The target is the flagellar assembly factor FliW from Eubacteriales.

Target sequence: MISLQSLDDETLSFILMNPFRIFPDYTPEISGQDLRELGAESPDDISYYVVSTIRETVAGSTVNLKAPLAVNALNRRAKQIILDQPEYTFRHALGSTNRKEGE

Starting nanobody, numbered sequentially like the target: QVQLVESGGGSVQAGGSLRLSCAASGQTSSIEVFGWFRQAPGKEREGVAALARLGGSTYYADSVKGRFTVSLDNAKNTVYLQMNSLKPEDTALYYCAAALFYSPGPLDAKRYKYWGQGTQVTVSA

Folding the sequences together gives this model.
């Protein structure tokens, strides 16, 4: 986890995180072209990370599921890819504010 | 458009072997991952094996590791599933599938765009 703190809003942080810990069904689709640009010898060489925008509470925080960072740790190449999958958005809510947590 | 045709199914006694074939035709250069799936009566379709073109990486369900081998003949665009040491629980309709992208879940049926019609494998005790 890598954290960045906003200088203009102390309640705002950006966190690079492993999306599969929160969204086990997350299935980013990567093209063969992107794998070649990353120097991958196998699809298994790639790890995925996403940027979260963290506020004072999880309910106000979002995660960018649409544009993960694909990383080949073996050669230290990384590329932010934009997914064509329509189910993923740039500002996916981390909390269940619309679903009311005390259902 | 991609079309997939499976063959090689049949009946065999437990402990026996079968080799399934899946011939791909059409825009086959767009295929990045080949998968084998199976569905037994009353059960959900499950991933059995997959092969990624990049690096020839292979993936297997735990229930078949060491017994099944997936391979690809690039020149013929034909993927194979060699099934050894077959058990009655391997009885199912076997499907070939093709995906146009790589994903972390190579045995997840939702990642596959094109599907064959299936070939029946029956393993008797």
């Amino acid at each position: 986890m890598i954290s960045l703190q906003s200088l203009d809003d102390e309640t705002l942080s950006f966190i690079l995180m492993n999306p599969f810990r929160i969204f086990p069904d997350y299935t980013p689709e990567i093209s063969g072209q992107d794998l070649r640009e990353l120097g991958a010898e196998s699809p298994d060489d790639i790890s995925y990370y996403v940027v979260s925008t963290i506020r004072e509470t999880v309910a106000g925080s979002t995660v960018n599921l649409k544009a993960p960072l694909a990383v080949n740790a073996l050669n230290r190449r990384a590329k932010q890819i934009i997914l064509d999958q329509p189910e993923y958005t740039f500002r996916h809510a981390l909390g269940s504010t619309n679903r009311k947590e005390g259902e | 458009q991609v079309q997939l045709v499976e063959s090689g199914g049949g009946s065999v006694q437990a402990g026996g072997s079968l080799r399934l074939s899946c011939a791909a035709s059409g825009q086959t250069s767009s295929i990045e991952v080949f998968g084998w799936f199976r569905q037994a009566p009353g059960k959900e379709r499950e991933g059995v094996a997959a092969l990624a073109r990049l690096g020839g990486s292979t993936y297997y369900a735990d229930s078949v590791k060491g017994r099944f081998t997936v391979s690809l003949d690039n020149a013929k665009n034909t993927v194979y599933l060699q099934m050894n040491s077959l058990k009655p629980e391997d009885t199912a309709l076997y499907y070939c599938a093709a995906a146009l992208f790589y994903s972390p879940g190579p045995l997840d049926a939702k990642r596959y765009k094109y599907w064959g019609q299936g070939t029946q494998v029956t393993v008797s005790a």

All structures and binding effects here are model predictions, and experiments might show something different.

The first variant is Ser57His + Tyr102Ile. The binder's Ser57, in CDR2, hydrogen-bonds to target Ser42. Its Tyr102, in CDR3, makes a backbone-to-backbone hydrogen bond with target Ile30 and rests against Ser31, Gly32, Leu35 and Pro43. Predicted binding is greatly reduced, and the nanobody has no reliable placement. A short, branched isoleucine may cover less surface than the ring, though either substitution could be responsible. The starting sequence remains the working design.

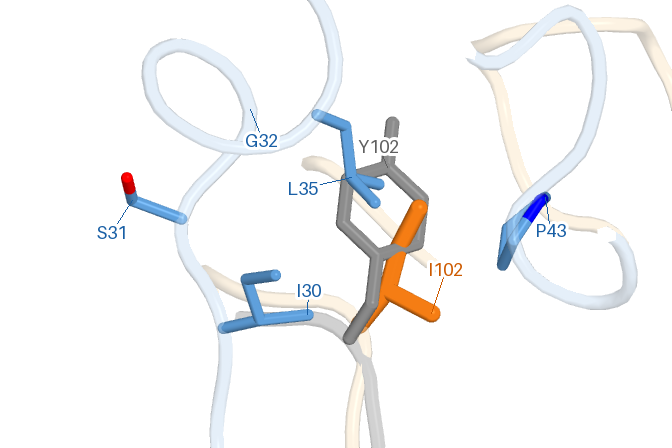
Tyr102Ile overlaid on the earlier pose near target Ile30, Leu35 and Pro43, with the old side chain gray, the new one orange and target residues blue. Only one of the repeated predictions is pictured each time, with dashes for its possible hydrogen bonds; the description keeps to bonds found in a majority of the models.

Leu54Asp + Arg111Tyr changes both loops. In CDR2, Leu54 lies against target Leu35 and the stretch from Ala40 to Pro43. In CDR3, Arg111 hydrogen-bonds to target Thr27 and forms a salt bridge with Glu29. The pair is predicted to weaken binding sharply, leaving the complex uncertain. Aspartate probably suits a partly nonpolar patch beside Glu41 poorly, and tyrosine cannot supply the positive charge.

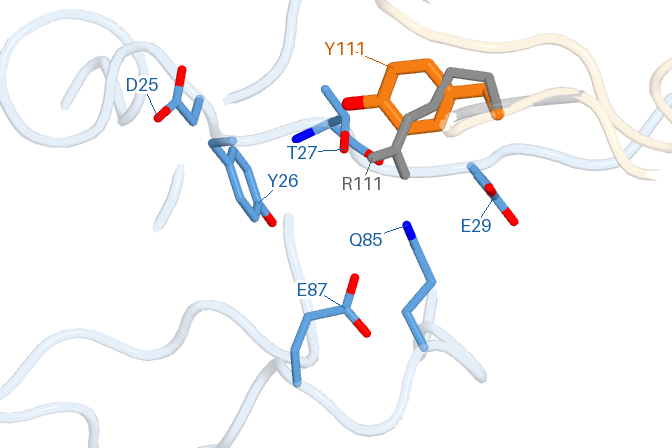
Arg111Tyr overlaid on the earlier pose near target Thr27 and Glu29.

Ser57Arg + Tyr59Phe alters two CDR2 residues that hydrogen-bond to the target, at Ser42 and Asp44 respectively. The variant comes out far behind in the prediction, without a dependable binding geometry. Phenylalanine lacks the hydroxyl that tyrosine offers Asp44, a plausible cause of the loss.

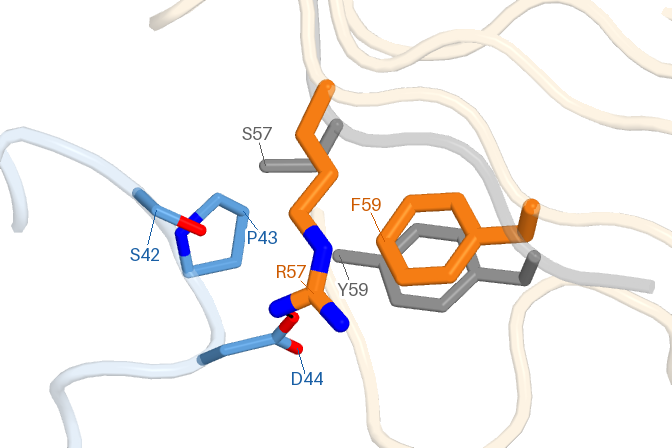
Tyr59Phe and Ser57Arg beside target Ser42, Pro43 and Asp44.

In Tyr102Asn + Pro104Phe, the tyrosine covering target Leu35 and Pro43 is replaced along with a CDR3 proline nestled against target Phe20, Thr27, Pro28 and Tyr48. The modelled interface deteriorates badly, and no clear arrangement emerges. Asparagine offers little nonpolar surface, while phenylalanine may crowd the proline's site and loosen the loop.

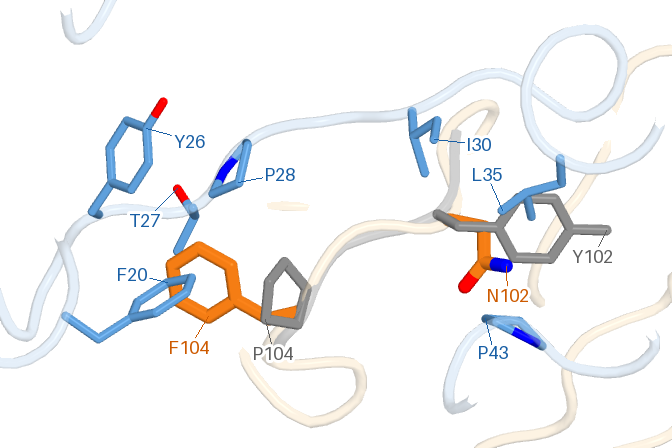
Tyr102Asn and Pro104Phe overlaid on the earlier pose near target Phe20, Pro28, Ile30 and Leu35.

Tyr102Lys + Ser103Glu replaces the same tyrosine and its neighbor, which only grazes target Pro28 and Glu29. This is expected to hurt greatly, and the nanobody's position becomes uncertain. Lysine would bring a charge to a largely nonpolar surface, and glutamate could be repelled by Glu29.

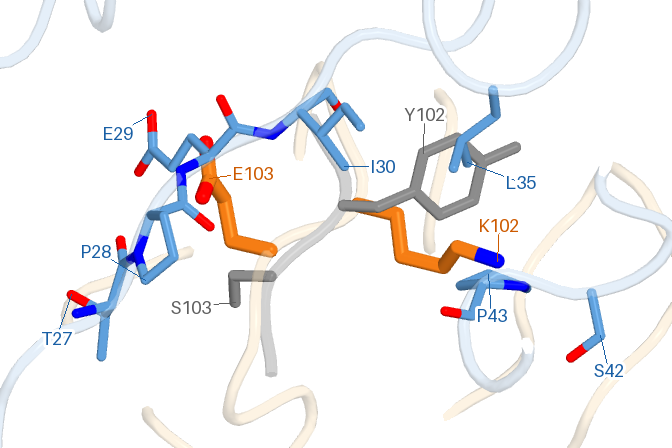
Tyr102Lys and Ser103Glu overlaid on the earlier pose near target Glu29, Ile30 and Leu35.

Ser57Arg + Phe101Leu changes the serine bonded to target Ser42 and a CDR3 ring lying along target Glu29, Ile30 and Ser31. Predicted binding is improved, and this becomes the working design. Arg57 trades the hydrogen bond for a salt bridge with target Asp44, while Leu101 keeps the ring's contacts. The charge pair is the likelier benefit, although it is not tested alone. Since arginine can fit here, suspicion for the earlier Ser57Arg + Tyr59Phe loss shifts toward Phe59.

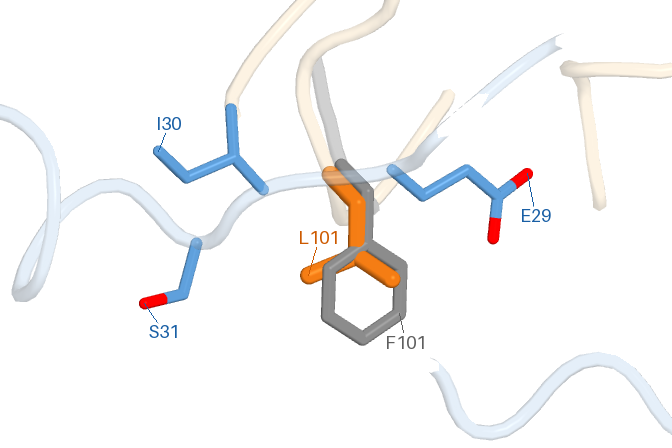
Phe101Leu beside target Glu29, Ile30 and Ser31.

Next comes Ala52Pro + Leu101Phe. Ala52, in CDR2, touches target Pro43, and Leu101 lies along target Glu29 to Ser31. The variant falls far behind in the prediction and cannot be placed reliably. The starting design accommodates Phe101, so proline is the stronger suspect, perhaps because its rigid backbone distorts CDR2.

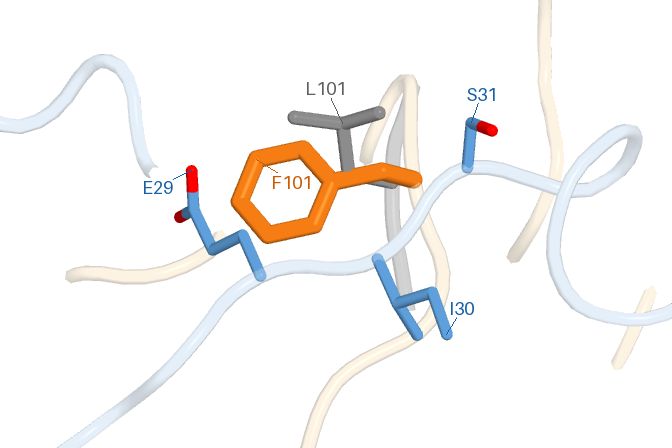
Leu101Phe overlaid on the earlier pose near target Glu29, Ile30 and Ser31.

Leu54Trp + Arg57Tyr puts aromatic rings in place of the leucine against target Leu35 and Pro43 and the arginine paired with target Asp44. Predicted binding drops steeply, with no trustworthy pose. Tyrosine cannot make the salt bridge, and tryptophan may be too bulky for the leucine's site.

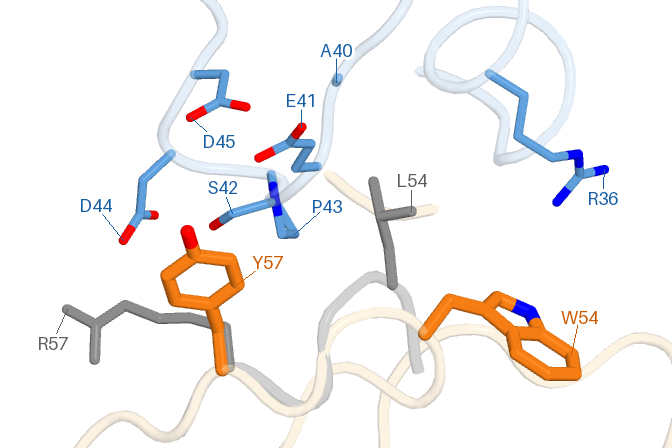
Leu54Trp and Arg57Tyr overlaid on the earlier pose near target Glu41, Pro43 and Asp44.

Leu101Trp + Tyr102Phe changes the adjacent binder residues that cover target Glu29 to Gly32 and reach Leu35 and Pro43. The modelled interface deteriorates severely, leaving the binding mode unresolved. Tryptophan may be too large, or the tyrosine hydroxyl may matter in a way the contacts do not reveal.

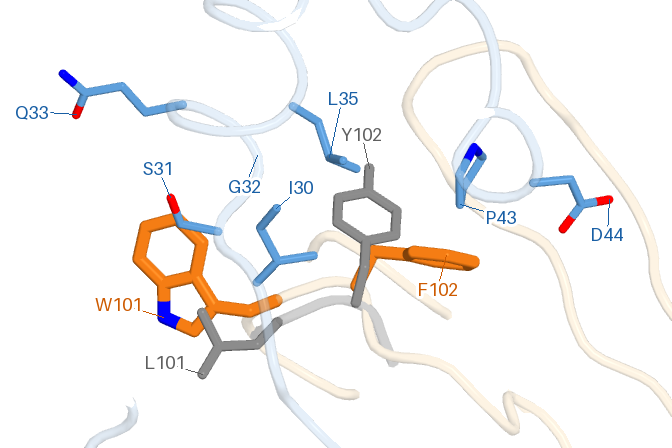
Tyr102Phe and Leu101Trp overlaid on the earlier pose near target Ile30, Ser31, Leu35 and Pro43.

Gly105Lys + Arg111His involves a CDR3 glycine with no consistent target contact and the arginine that engages target Thr27 and Glu29. The pair is predicted to strengthen binding, and both substitutions enter the working design. Lys105 hydrogen-bonds to the backbone of target Pro24 and leans against Thr27, which the binder's Lys110 now also touches. His111 stays against Thr27 and Glu29, with a hydrogen bond to Glu29 replacing the salt bridge. A wider hold on this acidic loop may outweigh the lost charge pair.

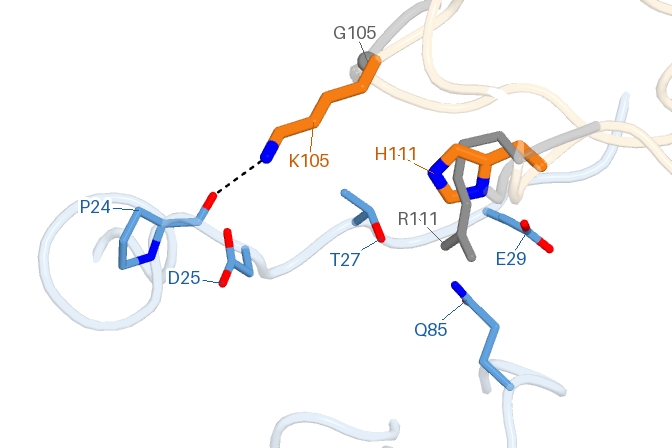
Arg111His and Gly105Lys beside target Pro24, Asp25, Thr27 and Glu29.

Tyr59Arg + Tyr102Met removes the tyrosine bonded to target Asp44 and the one covering target Gly32, Leu35 and Pro43. Predicted binding is much reduced, and the docking is uncertain. Arginine could in principle pair with Asp44, but two flexible chains may fail to reproduce the flat surfaces of the rings.

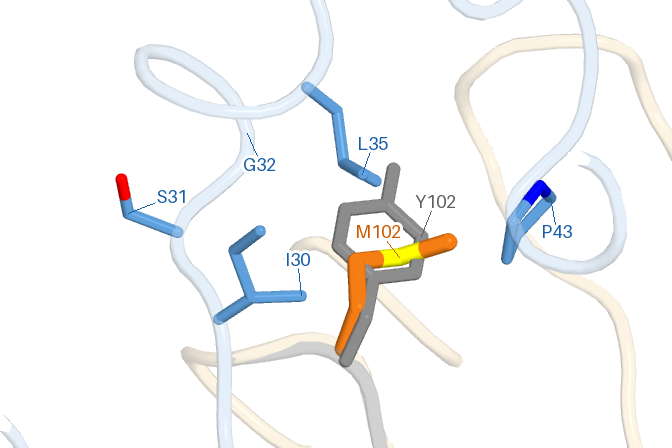
Tyr102Met overlaid on the earlier pose near target Ile30, Leu35 and Pro43.

Ala52Thr + Leu54Ala changes two binder residues touching target Pro43, with the leucine also reaching Leu35 and Ala40 to Ser42. The variant comes out behind in the prediction. Thr52 still meets Pro43, but Ala54 only brushes its patch. The binder's Gly55 gains a backbone hydrogen bond with target Glu41, and Arg57 touches Ser42, yet these apparently do not make up for the leucine's lost packing.

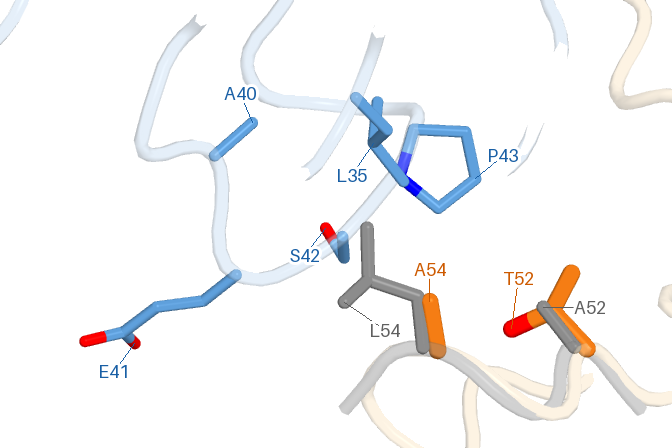
Leu54Ala and Ala52Thr beside target Leu35, Glu41, Ser42 and Pro43.

In Leu100Val + Leu101Tyr, the first CDR3 leucine has no lasting target contact, and the second lies along target Glu29 to Ser31. The modelled interface improves, and both substitutions are carried forward. Val100 remains uninvolved, while Tyr101 keeps the packing and adds a hydrogen bond to target Asp84. The binder's Ser103 now hydrogen-bonds to target Thr27 and Arg57 settles against Asp44, though Lys110 leaves Thr27. The new hydroxyl is a likely contributor, but valine could help indirectly.

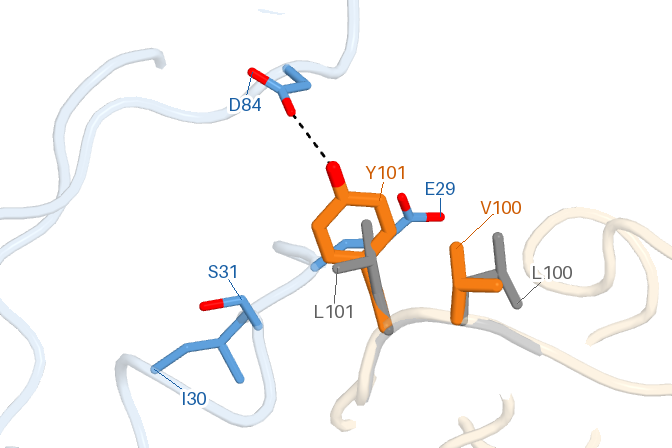
Leu101Tyr and Leu100Val with target Glu29, Ile30, Ser31 and Asp84.

Tyr59Leu + Tyr101Ala replaces the tyrosines that hydrogen-bond to target Asp44 and Asp84. This is expected to hurt substantially. Leu59 makes no stable contact, and Ala101 reaches only target Glu29. The binder's Tyr102 gains packing against Ile30, but Ser103 loses its bond to Thr27. Giving up both rings and their bonds to aspartates probably explains the decline.

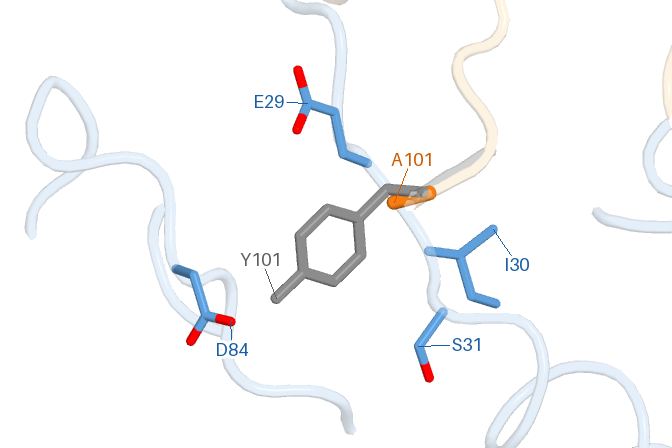
Tyr101Ala with target Glu29, Ile30, Ser31 and Asp84.

Leu54Ile + Tyr102Trp reshapes the two binder side chains that share target Leu35 and Pro43. Predicted binding is reduced. Ile54 gains target Arg36 but loses Ala40 and Pro43. Trp102 keeps the backbone bond and lies against Ile30 and Pro43, losing Gly32 and Leu35. The binder's Glu32 now touches target Gly32, while Ser103 releases Thr27. Shape seems to matter here even when the chemistry is similar.

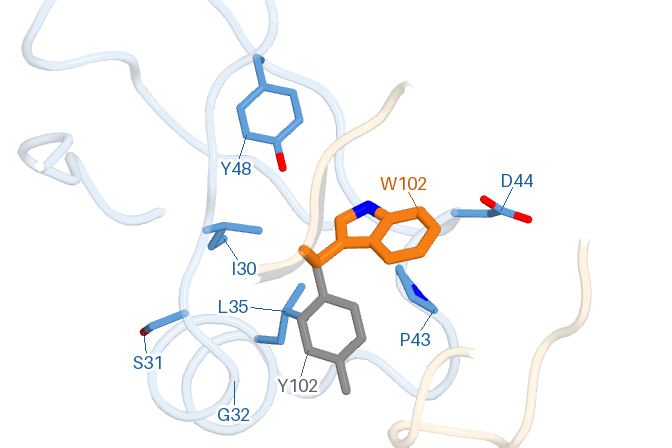
Tyr102Trp beside target Ile30, Gly32, Leu35 and Pro43.

Leu54Met + Ser103Asp changes the leucine beside target Leu35 and Pro43 and the serine bonded to target Thr27. The pair is predicted to weaken binding greatly, and no convincing complex forms. Aspartate, like glutamate earlier, would put a negative charge near target Glu29, and methionine may fit less snugly than leucine.

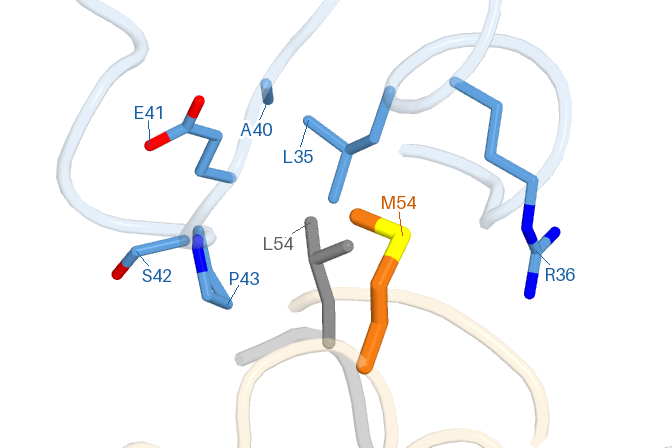
Leu54Met overlaid on the earlier pose near target Leu35, Glu41 and Pro43.

Tyr102His + His111Gln replaces the ring over target Gly32, Leu35 and Pro43 and the histidine that now hydrogen-bonds to both Thr27 and Glu29. The variant lands far behind in the prediction. His102 retains the backbone bond, Leu35 and Pro43, but cedes target Gly32 to the binder's Glu32. Gln111 hardly reaches Glu29, Ser103 loses Thr27, and Arg57 no longer lies against Asp44. A looser hold on the Thr27 loop is a likely part of the cost.

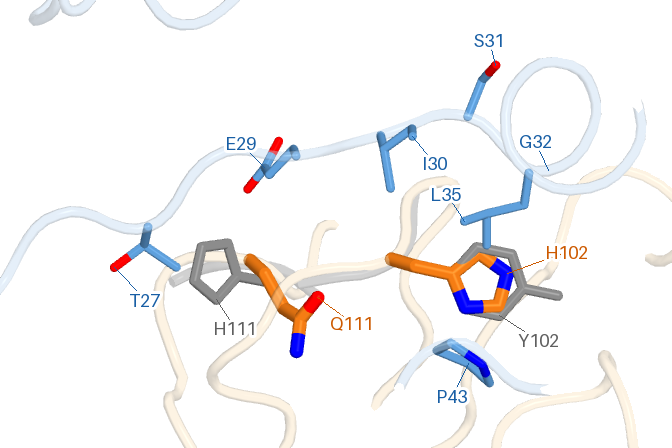
Tyr102His and His111Gln with target Thr27, Glu29, Leu35 and Pro43.

Gly55Asn + Tyr102Met changes a CDR2 glycine that just skims target Glu41, together with the tyrosine against target Gly32, Leu35 and Pro43. Predicted binding is strongly reduced, with no well-defined pose. Met102 has now appeared in two such losses, suggesting that the ring matters, although asparagine could also disturb the CDR2 turn.

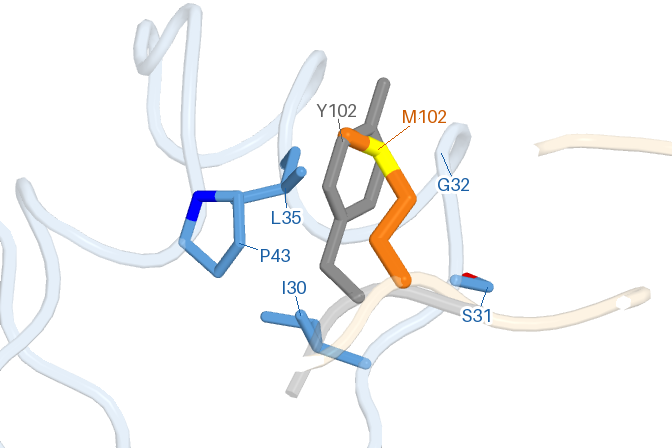
Tyr102Met beside target Ile30, Gly32, Leu35 and Pro43.

The best design overall carries Ser57Arg + Leu100Val + Phe101Tyr + Gly105Lys + Arg111His. It comes out far ahead of the start in the prediction, with a confidently modelled interface in which Lys105 also forms a salt bridge with target Asp25.

Final sequence: QVQLVESGGGSVQAGGSLRLSCAASGQTSSIEVFGWFRQAPGKEREGVAALARLGGRTYYADSVKGRFTVSLDNAKNTVYLQMNSLKPEDTALYYCAAAVYYSPKPLDAKHYKYWGQGTQVTVSA

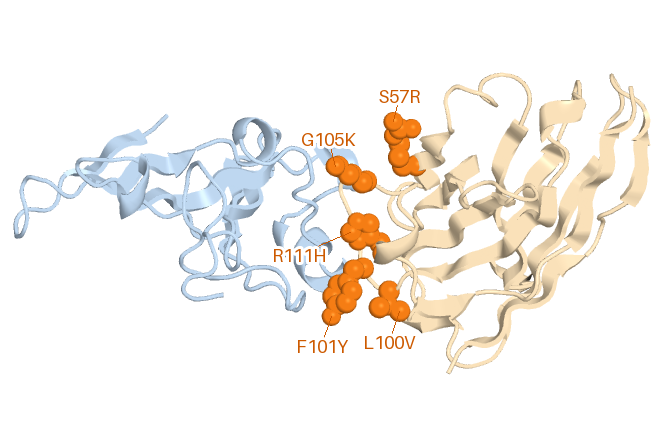
The final complex, with the target pale blue, the binder pale orange and side chains that differ from the start as orange spheres.

The predictions favor a binder that covers FliW's nonpolar patches and meets the surrounding acidic residues with positive charges or hydrogen-bond donors. Binder Leu54 and Tyr102 cover target Leu35 and Pro43, with small Ala52 alongside and the Tyr102 backbone bonded to target Ile30. Compact Pro104 fits against target Phe20 and Pro28. Around them, the favored side chains are Arg57 and Tyr59 for target Asp44, Tyr101 for Asp84, Lys105 for Pro24 and Asp25, Ser103 for Thr27, and His111 for Thr27 and Glu29.

The predictions argue against negative charges at binder positions 54 and 103, proline at 52, and a bulky ring at 104. Every variant replacing Leu54, Tyr59 or Tyr102 also falls behind, even with a similar side chain. Because all substitutions come in pairs, these repeated patterns are firmer guides than the verdict on any single residue.